Biochemist: The binder covers a patch of strands, loops and a little helix on a RimI-like acetylase from Planococcus.

The target sequence is: MEDATGRMSREEAVQLLAYATSVEHAANEYDEYAASETMELYGFADRERVVGCIGAAFIQPSELKIRHIAVLPSARGKGYGKKMVEAIQEKLHPHSIIAETDREAVGFYRSIGFNVTSLGEKYPGVERFYCQLVK

The starting binder, a 92-residue minibinder, is: QEFTYEEDAPNDEIERALRDILKAGEAGHRRLAEIFRQASERGDKRLKPIAFLIMRNLIKEYLPEVDPENWTMQQVYEFFKENAGELAAKAQ

Predicted structure:
């Protein structure tokens, strides 16, 4: 695990979270992590720059949910998303990891070995996907 | 009485060990609460949430009138500790 989690400023975290959620929601999502006893937001650094973040929570003792994952646009395509998931596995040792995502992001989860199941359309034209990786 | 685990142990192994402790009835339930307290005191970011989730799940299962879903970890711990005997009895 890279050691950037304590080095990520609030501003950096909110900026990264905006890529995973929205500019409108990112500050509130950060505040939820900061106030939470059950959720953790980790920064991922390349050298001395934070290039991504991953937010996760155990929803059962051995089941970890990825709530947010983002990589800076300038750092995409270099495997940082996969490395963040691997780092969480090594740090937290879950039996399974789950995520719920959209059509735009589901390919990432599929490419790193998650099993993907459609949850249908939650809103017209907005399909959601359940992604699970079992160890 | 300190609960310890291998750093590379998978979470399901830790969870099973904690559930085995519960087999000692009320004494086991009180031990789980104490494991949570000690994990919280030393900042154990793996064991603390595992113990918390087991306690909350047991409350939800055996005392369904109580809705602990939105309780803090401290509220779950205090309730579990105070009701360890009743929870153990219902788990039999």
């Amino acid at each position: 695990m890279e050691d950037a989690t304590g080095r990520m400023s609030r501003e950096e975290a909110v900026q990264l979270l905006a890529y995973a959620t929205s500019v409108e929601h990112a500050a509130n999502e950060y505040d939820e992590y900061a106030a939470s006893e059950t959720m953790e937001l980790y920064g991922f650094a390349d050298r001395e720059r934070v290039v991504g973040c991953i937010g996760a929570a155990f929803i059962q003792p051995s089941e970890l949910k990825i709530r947010h994952i983002a990589v800076l646009p300038s750092a995409r395509g270099k495997g940082y998303g996969k490395k963040m998931v691997e780092a969480i596995q090594e740090k937290l040792h879950p039996h399974s990891i789950i995520a719920e995502t959209d059509r735009e992001a589901v390919g990432f989860y599929r490419s790193i070995g998650f099993n993907v199941t459609s949850l249908g359309e939650k809103y017209p034209g907005v399909e959601r996907f359940y992604c699970q990786l079992v160890k | 009485q300190e609960f310890t685990y291998e750093e590379d142990a998978p979470n399901d192994e830790i969870e099973r060990a904690l559930r085995d402790i519960l087999k000692a009835g009320e004494a086991g339930h009180r031990r789980l609460a104490e494991i949570f307290r000690q994990a919280s005191e030393r900042g154990d970011k793996r064991l603390k949430p595992i113990a918390f989730l087991i306690m909350r799940n047991l409350i939800k299962e055996y005392l369904p009138e109580v809705d602990p879903e939105n309780w803090t970890m401290q509220q779950v711990y205090e309730f579990f500790k105070e009701n360890a005997g009743e929870l153990a009895a219902k788990a039999q």

Structural biologist: All the structures and binding outcomes here are computed predictions, and none comes from an assay. Initially, the binder's first helix and the loop before it meet the target around Pro61, Ser62 and His93, while helix 3 lies across Thr38, Phe58 and Gln60.

Biochemist: Binder Leu53, in helix 3, rests against target Phe58, Gln60 and Pro61. Which way does predicted binding move with Leu53→Phe?

Structural biologist: Upward, making this variant the current lead. Phe53 keeps those contacts and also reaches target Thr38 and Ile59, while binder Asn11 gains a hydrogen bond to the target's Leu92 backbone. The broad ring probably covers this surface more fully.

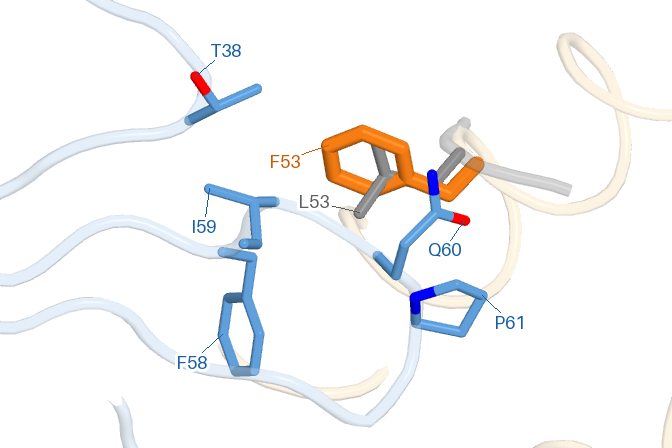
Leu53→Phe beside target Thr38, Phe58, Ile59, Gln60 and Pro61, with the old side chain gray, the new one orange and target residues blue. These views use one predicted model apiece and draw its polar contacts as dashes; the text counts only contacts that most of the models share.

Biochemist: With that ring spanning target Thr38 and Phe58 through Pro61, should Phe53→Tyr be avoided?

Structural biologist: Yes, predicted binding drops. Tyrosine hydrogen-bonds to the target's Phe58 backbone, and binder Asn11 now touches Phe58, but the ring loses Thr38. Accommodating the hydroxyl may cost more than its bond repays.

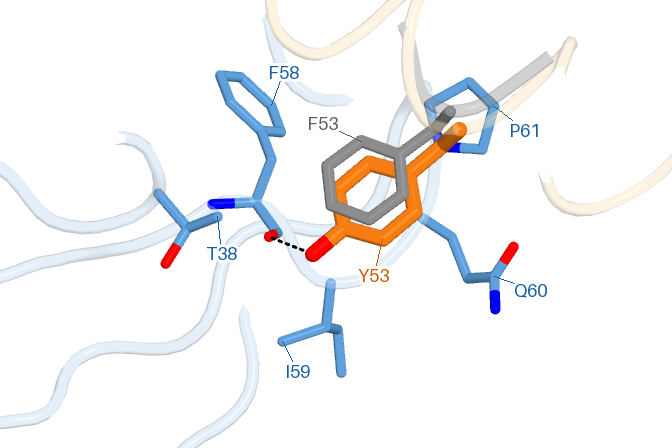
Phe53→Tyr with target Thr38, Phe58, Ile59, Gln60 and Pro61.

Biochemist: Binder Asp8, in the early loop, only grazes target His93. How should Asp8→Gly rank against the current lead?

Structural biologist: Below it in predicted binding. Glycine grazes His93 too, so the contacts offer no explanation. It may make the loop too flexible.

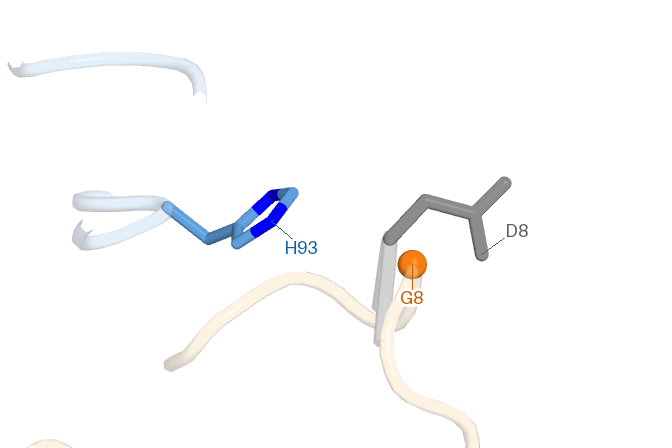
Asp8→Gly with target His93.

Biochemist: Next door, binder Glu7 hydrogen-bonds to target His93 through its backbone. Would Glu7→Ala tighten or loosen the grip?

Structural biologist: Tighten it greatly, the predictions say, and Ala7 joins Phe53 in the current lead. The backbone bond persists, so the contacts don't account for the gain. Shedding a long, charged side chain may help against a target that is acidic overall.

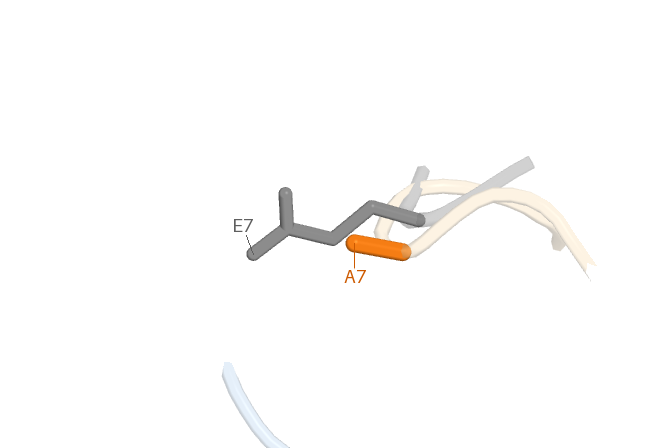
Glu7→Ala, with no target residue close enough to draw.

Biochemist: Binder Pro49, in helix 3, leans on target Phe58. Does Pro49→Arg show enhanced predicted affinity?

Structural biologist: Yes, enhanced, and it is carried forward. Arg49 retains Phe58, adds target Thr38 and forms a salt bridge with target Glu40. Binder Lys45 gives up its own bridge to Glu40, and binder Arg46 loses touch with target Leu92. Arginine seems suited to a spot where its long stem can pack while its tip meets an acid. Removing proline may also steady the helix.

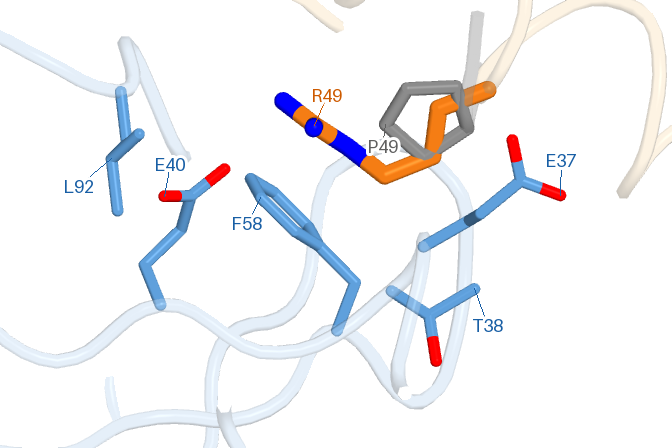
Pro49→Arg with target Glu37, Thr38, Glu40, Phe58 and Leu92.

Biochemist: Back in the loop, binder Ala9 just brushes target His93. What would you expect Ala9→Gly to do to binding, if anything?

Structural biologist: Probably weaken it, going by the prediction. The faint contact is unchanged. As at position 8, I suspect glycine gives the loop more freedom that it must surrender on binding.

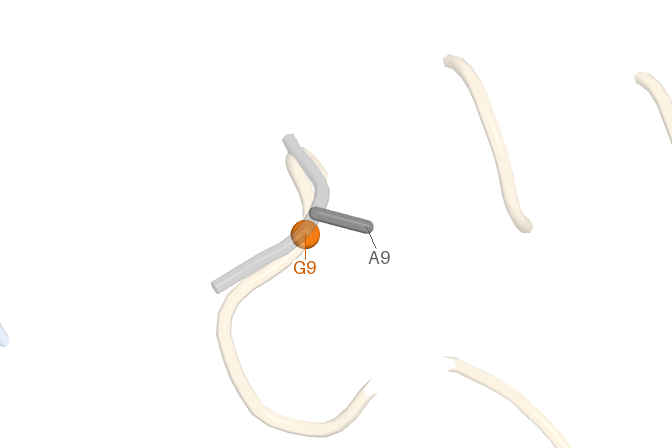
Ala9→Gly, with no target residue near enough to show.

Biochemist: Binder Arg46, in helix 3, lies against target His93. In which direction does Arg46→Gln take binding?

Structural biologist: Sharply downward, as modelled. Glutamine hardly reaches His93. Arginine's length and flat guanidinium group probably let it lie against the histidine ring in a way the shorter amide cannot.

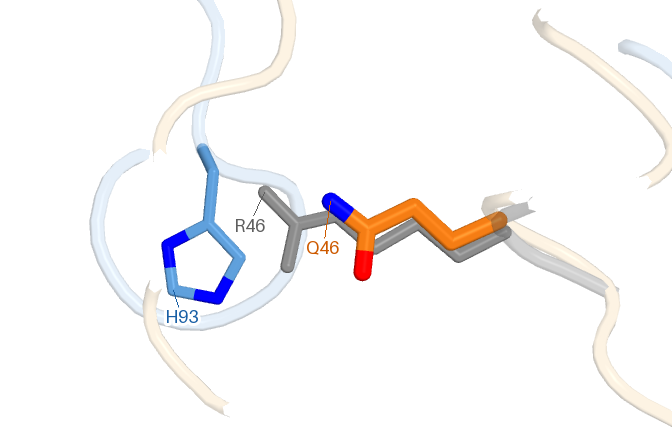
Arg46→Gln with target His93.

Biochemist: Binder Asn11, in helix 1, hydrogen-bonds to the target backbone at Pro61, Leu92 and His93. It also nestles against Ser62 and His93, with a backbone-to-backbone bond to the latter. Is Asn11→Asp one to avoid?

Structural biologist: Yes, predicted binding falls steeply. Aspartate keeps the packing and the backbone-to-backbone bond and adds target Pro94, but the side-chain hydrogen bonds vanish. Binder Arg49 also leaves Thr38 and Glu40 and bonds to the Pro61 backbone. Asparagine's amide can donate hydrogen bonds to backbone carbonyls, whereas a carboxylate cannot, which likely explains the loss.

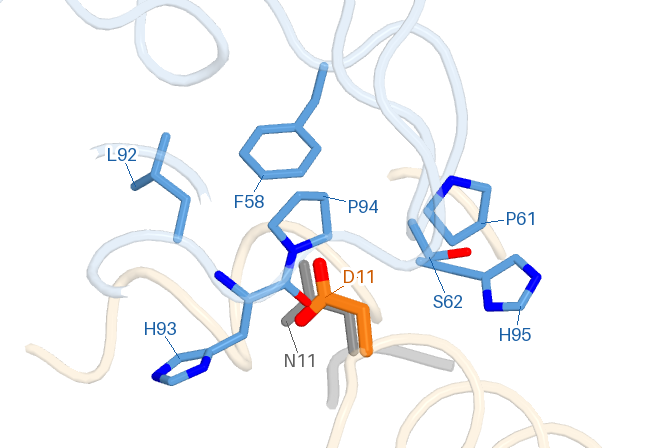
Asn11→Asp with target Phe58, Pro61, Ser62 and Leu92 through His95.

Biochemist: Its neighbor Asp12 touches and hydrogen-bonds to target His95. Where does Asp12→Glu rank?

Structural biologist: About level with the current lead in predicted binding, so Asp12 stays. Glutamate preserves the His95 interactions and adds a backbone hydrogen bond to target Ser62. Either acid apparently serves.

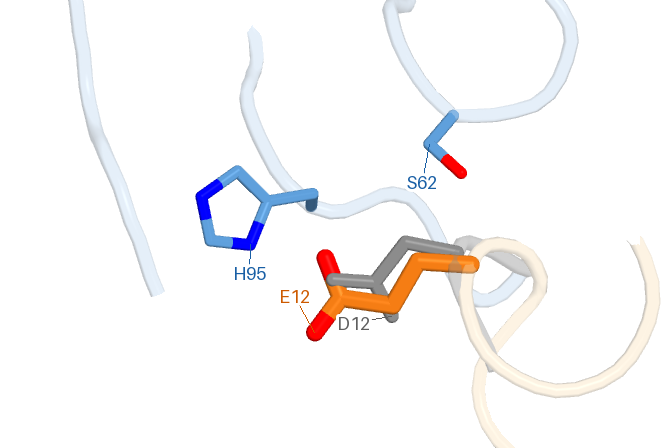
Asp12→Glu with target Ser62 and His95.

Biochemist: Return to binder Asn11, with its bonds to the target backbone at Pro61, Leu92 and His93. Would Asn11→Tyr tighten or loosen the hold?

Structural biologist: Loosen it considerably, in the prediction. Tyrosine sits against target Phe58, Pro61 and Ser62, but all those hydrogen bonds go, including the backbone-to-backbone one. Binder Ile50 also loses its contact with Pro61. The ring is probably too bulky for the niche the amide occupies.

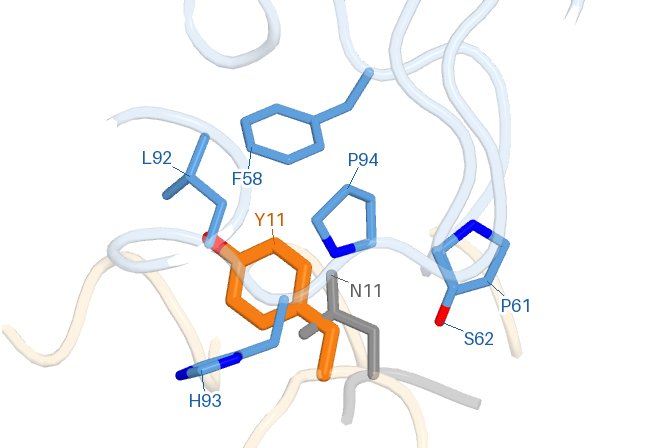
Asn11→Tyr with target Phe58, Pro61, Ser62, Leu92, His93 and Pro94.

Biochemist: Binder Phe53 still covers target Thr38 and Phe58 through Pro61. Does Phe53→Val enhance affinity?

Structural biologist: No, computed affinity is much diminished. Valine reaches only Gln60 and Pro61. Binder Lys48 loses a salt bridge with target Glu37, and Arg49 loses Thr38. New contacts from binder Ile54, Asn57 and Met73 don't compensate, probably because valine leaves too much of the ring's space empty.

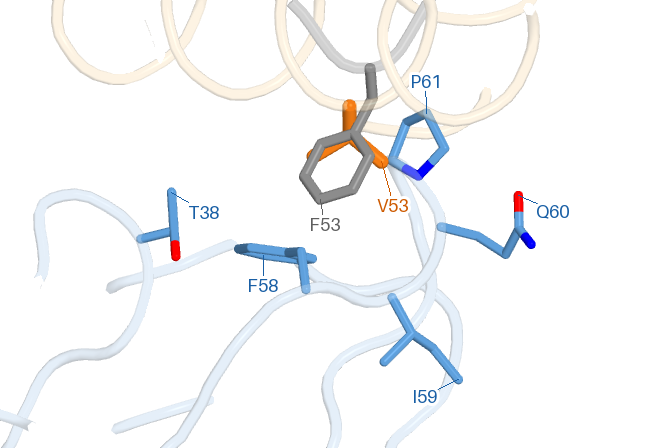
Phe53→Val with target Thr38, Phe58, Ile59, Gln60 and Pro61.

Biochemist: What would you expect from Asn11→Leu, which puts a similarly sized hydrocarbon where the binder's amide bonds to the target backbone?

Structural biologist: Weaker predicted binding, though the drop is smaller than with aspartate or tyrosine. Leucine keeps the backbone-to-backbone bond to His93 and contacts target Phe58, Ser62, Leu92 and Pro94. Binder Ile54 gains Pro61, while Arg46 loses His93. Nonpolar packing seems to make up only partly for the amide's hydrogen bonds.

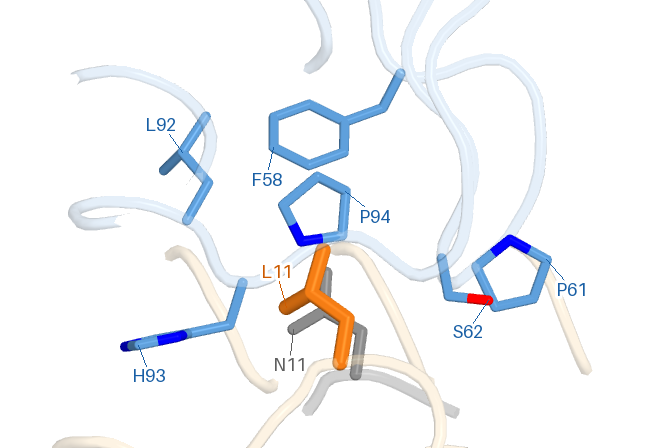
Asn11→Leu with target Phe58, Pro61, Ser62, Leu92, His93 and Pro94.

Biochemist: Binder Asp12 retains its hydrogen bond to target His95. Which way does binding go with Asp12→Pro?

Structural biologist: Downward, as computed. Proline touches target Ser62 and His95 but makes no hydrogen bond, and binder Ile50 slips off Pro61. Since both acids make that bond, its absence is a plausible cause, though proline's rigid backbone could also matter.

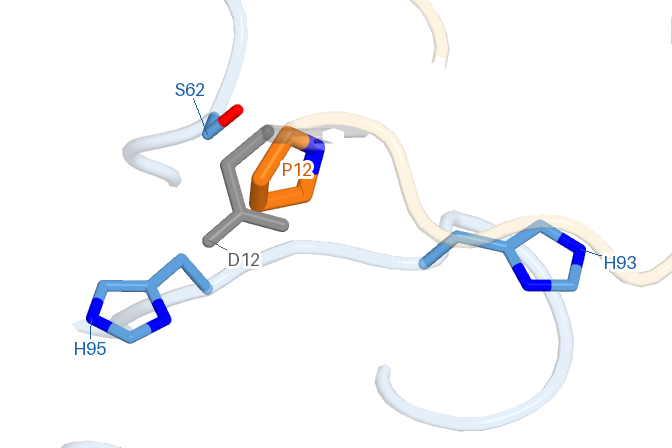
Asp12→Pro with target Ser62, His93 and His95.

Biochemist: Further along helix 1, binder Glu15 rests on target Pro61. Should Glu15→Ala be avoided?

Structural biologist: Not necessarily; it is predicted to be neutral, and the current lead keeps Glu15. Alanine still touches Pro61, and binder Asp12 picks up a hydrogen bond to target Ser62. The carboxylate appears dispensable here.

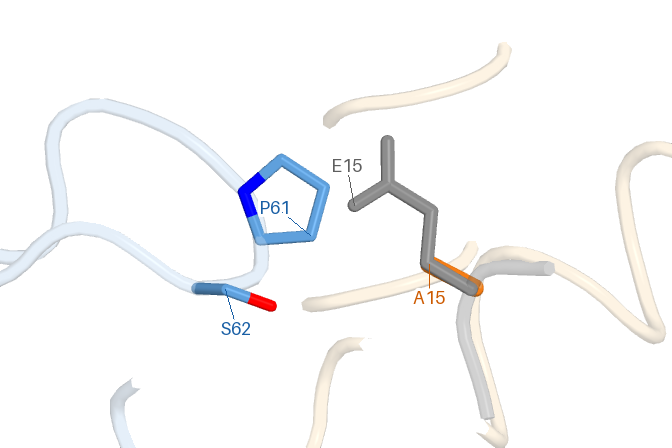
Glu15→Ala with target Pro61 and Ser62.

Biochemist: In the current lead's structure, binder Ala7 makes only glancing contact with target His93. How does Ala7→Ser rank?

Structural biologist: Roughly level in predicted binding, so alanine remains. Serine shows a backbone hydrogen bond to His93, but so did glutamate, which suggests that bond is not what distinguishes them. Being small and uncharged may be what counts.

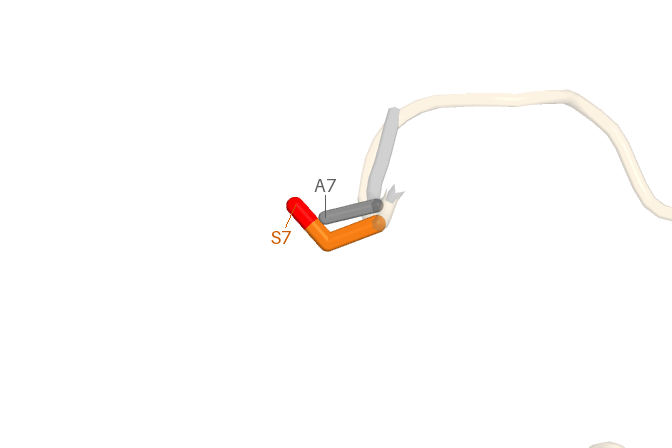
Ala7→Ser, with no target residue close enough to appear.

Biochemist: Binder Arg46 still leans on target His93. Would Arg46→Lys tighten or loosen the grip?

Structural biologist: Loosen it a great deal, by prediction. Lysine scarcely meets His93. Binder Asn11 loses its packing on His93 and its bond to the Pro61 backbone, and Ile50 loses Pro61. Taken with glutamine, this suggests that arginine's shape matters and that positive charge alone is insufficient.

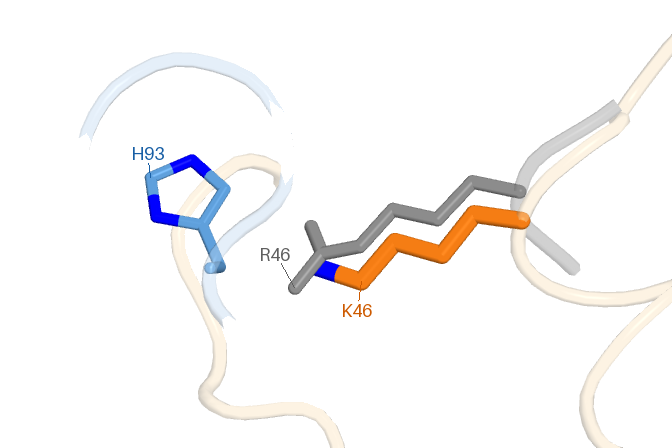
Arg46→Lys with target His93.

Biochemist: Phe53→Leu restores the binder's starting residue where the ring contacts target Thr38 and Phe58 through Pro61. Is affinity enhanced over the current lead?

Structural biologist: No, predicted affinity is greatly diminished. Leucine touches only Phe58 and Pro61. Binder Met73 gains a backbone hydrogen bond to target Glu37, but Lys48 loses Glu37, Arg49 loses Thr38 and Ile50 loses Pro61. The ring seems to seat the surrounding helix as well as making its own contacts.

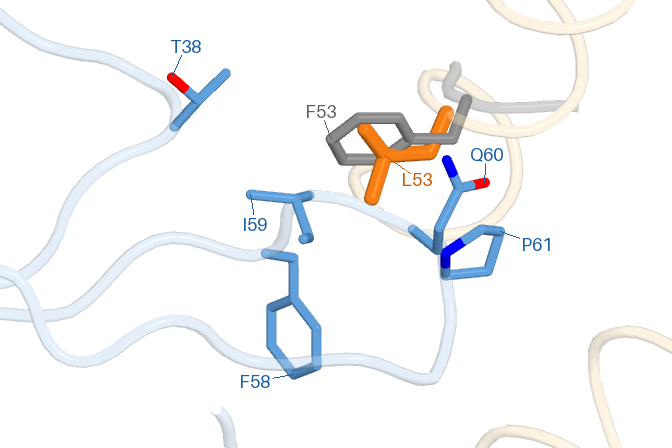
Phe53→Leu with target Thr38, Phe58, Ile59, Gln60 and Pro61.

Biochemist: Which design comes out best overall?

Structural biologist: The one carrying Glu7→Ala, Pro49→Arg and Leu53→Phe. It is predicted to bind far better than the starting design, with a confidently modelled interface.

Its sequence is: QEFTYEADAPNDEIERALRDILKAGEAGHRRLAEIFRQASERGDKRLKRIAFFIMRNLIKEYLPEVDPENWTMQQVYEFFKENAGELAAKAQ

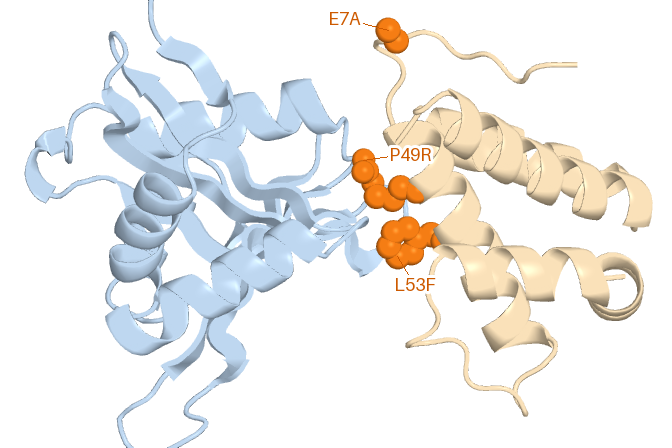
The whole final complex, with the target pale blue, the binder pale orange and side chains that differ from the start as orange spheres.

Biochemist: So what does this target want from a binder?

Structural biologist: The predictions favor phenylalanine at binder position 53, covering target Thr38 and Phe58 through Pro61, and asparagine at 11, bonding to the target backbone at Pro61, Leu92 and His93. They favor arginine at 46, against target His93, and at 49, where it both packs and pairs with target Glu40. Binder position 12 takes either acid beside target His95, position 7 prefers a small, uncharged residue to glutamate, and position 15 tolerates alanine. Binder Lys48, Ile50, Phe52, Asn57 and Met73 complete the interface, but no variant tests them.

The predictions argue against glycine at binder positions 8 and 9, proline at 12, and a smaller side chain or added hydroxyl at 53. They also disfavor giving up the amide at 11 or the guanidinium at 46, even for close relatives such as aspartate and lysine.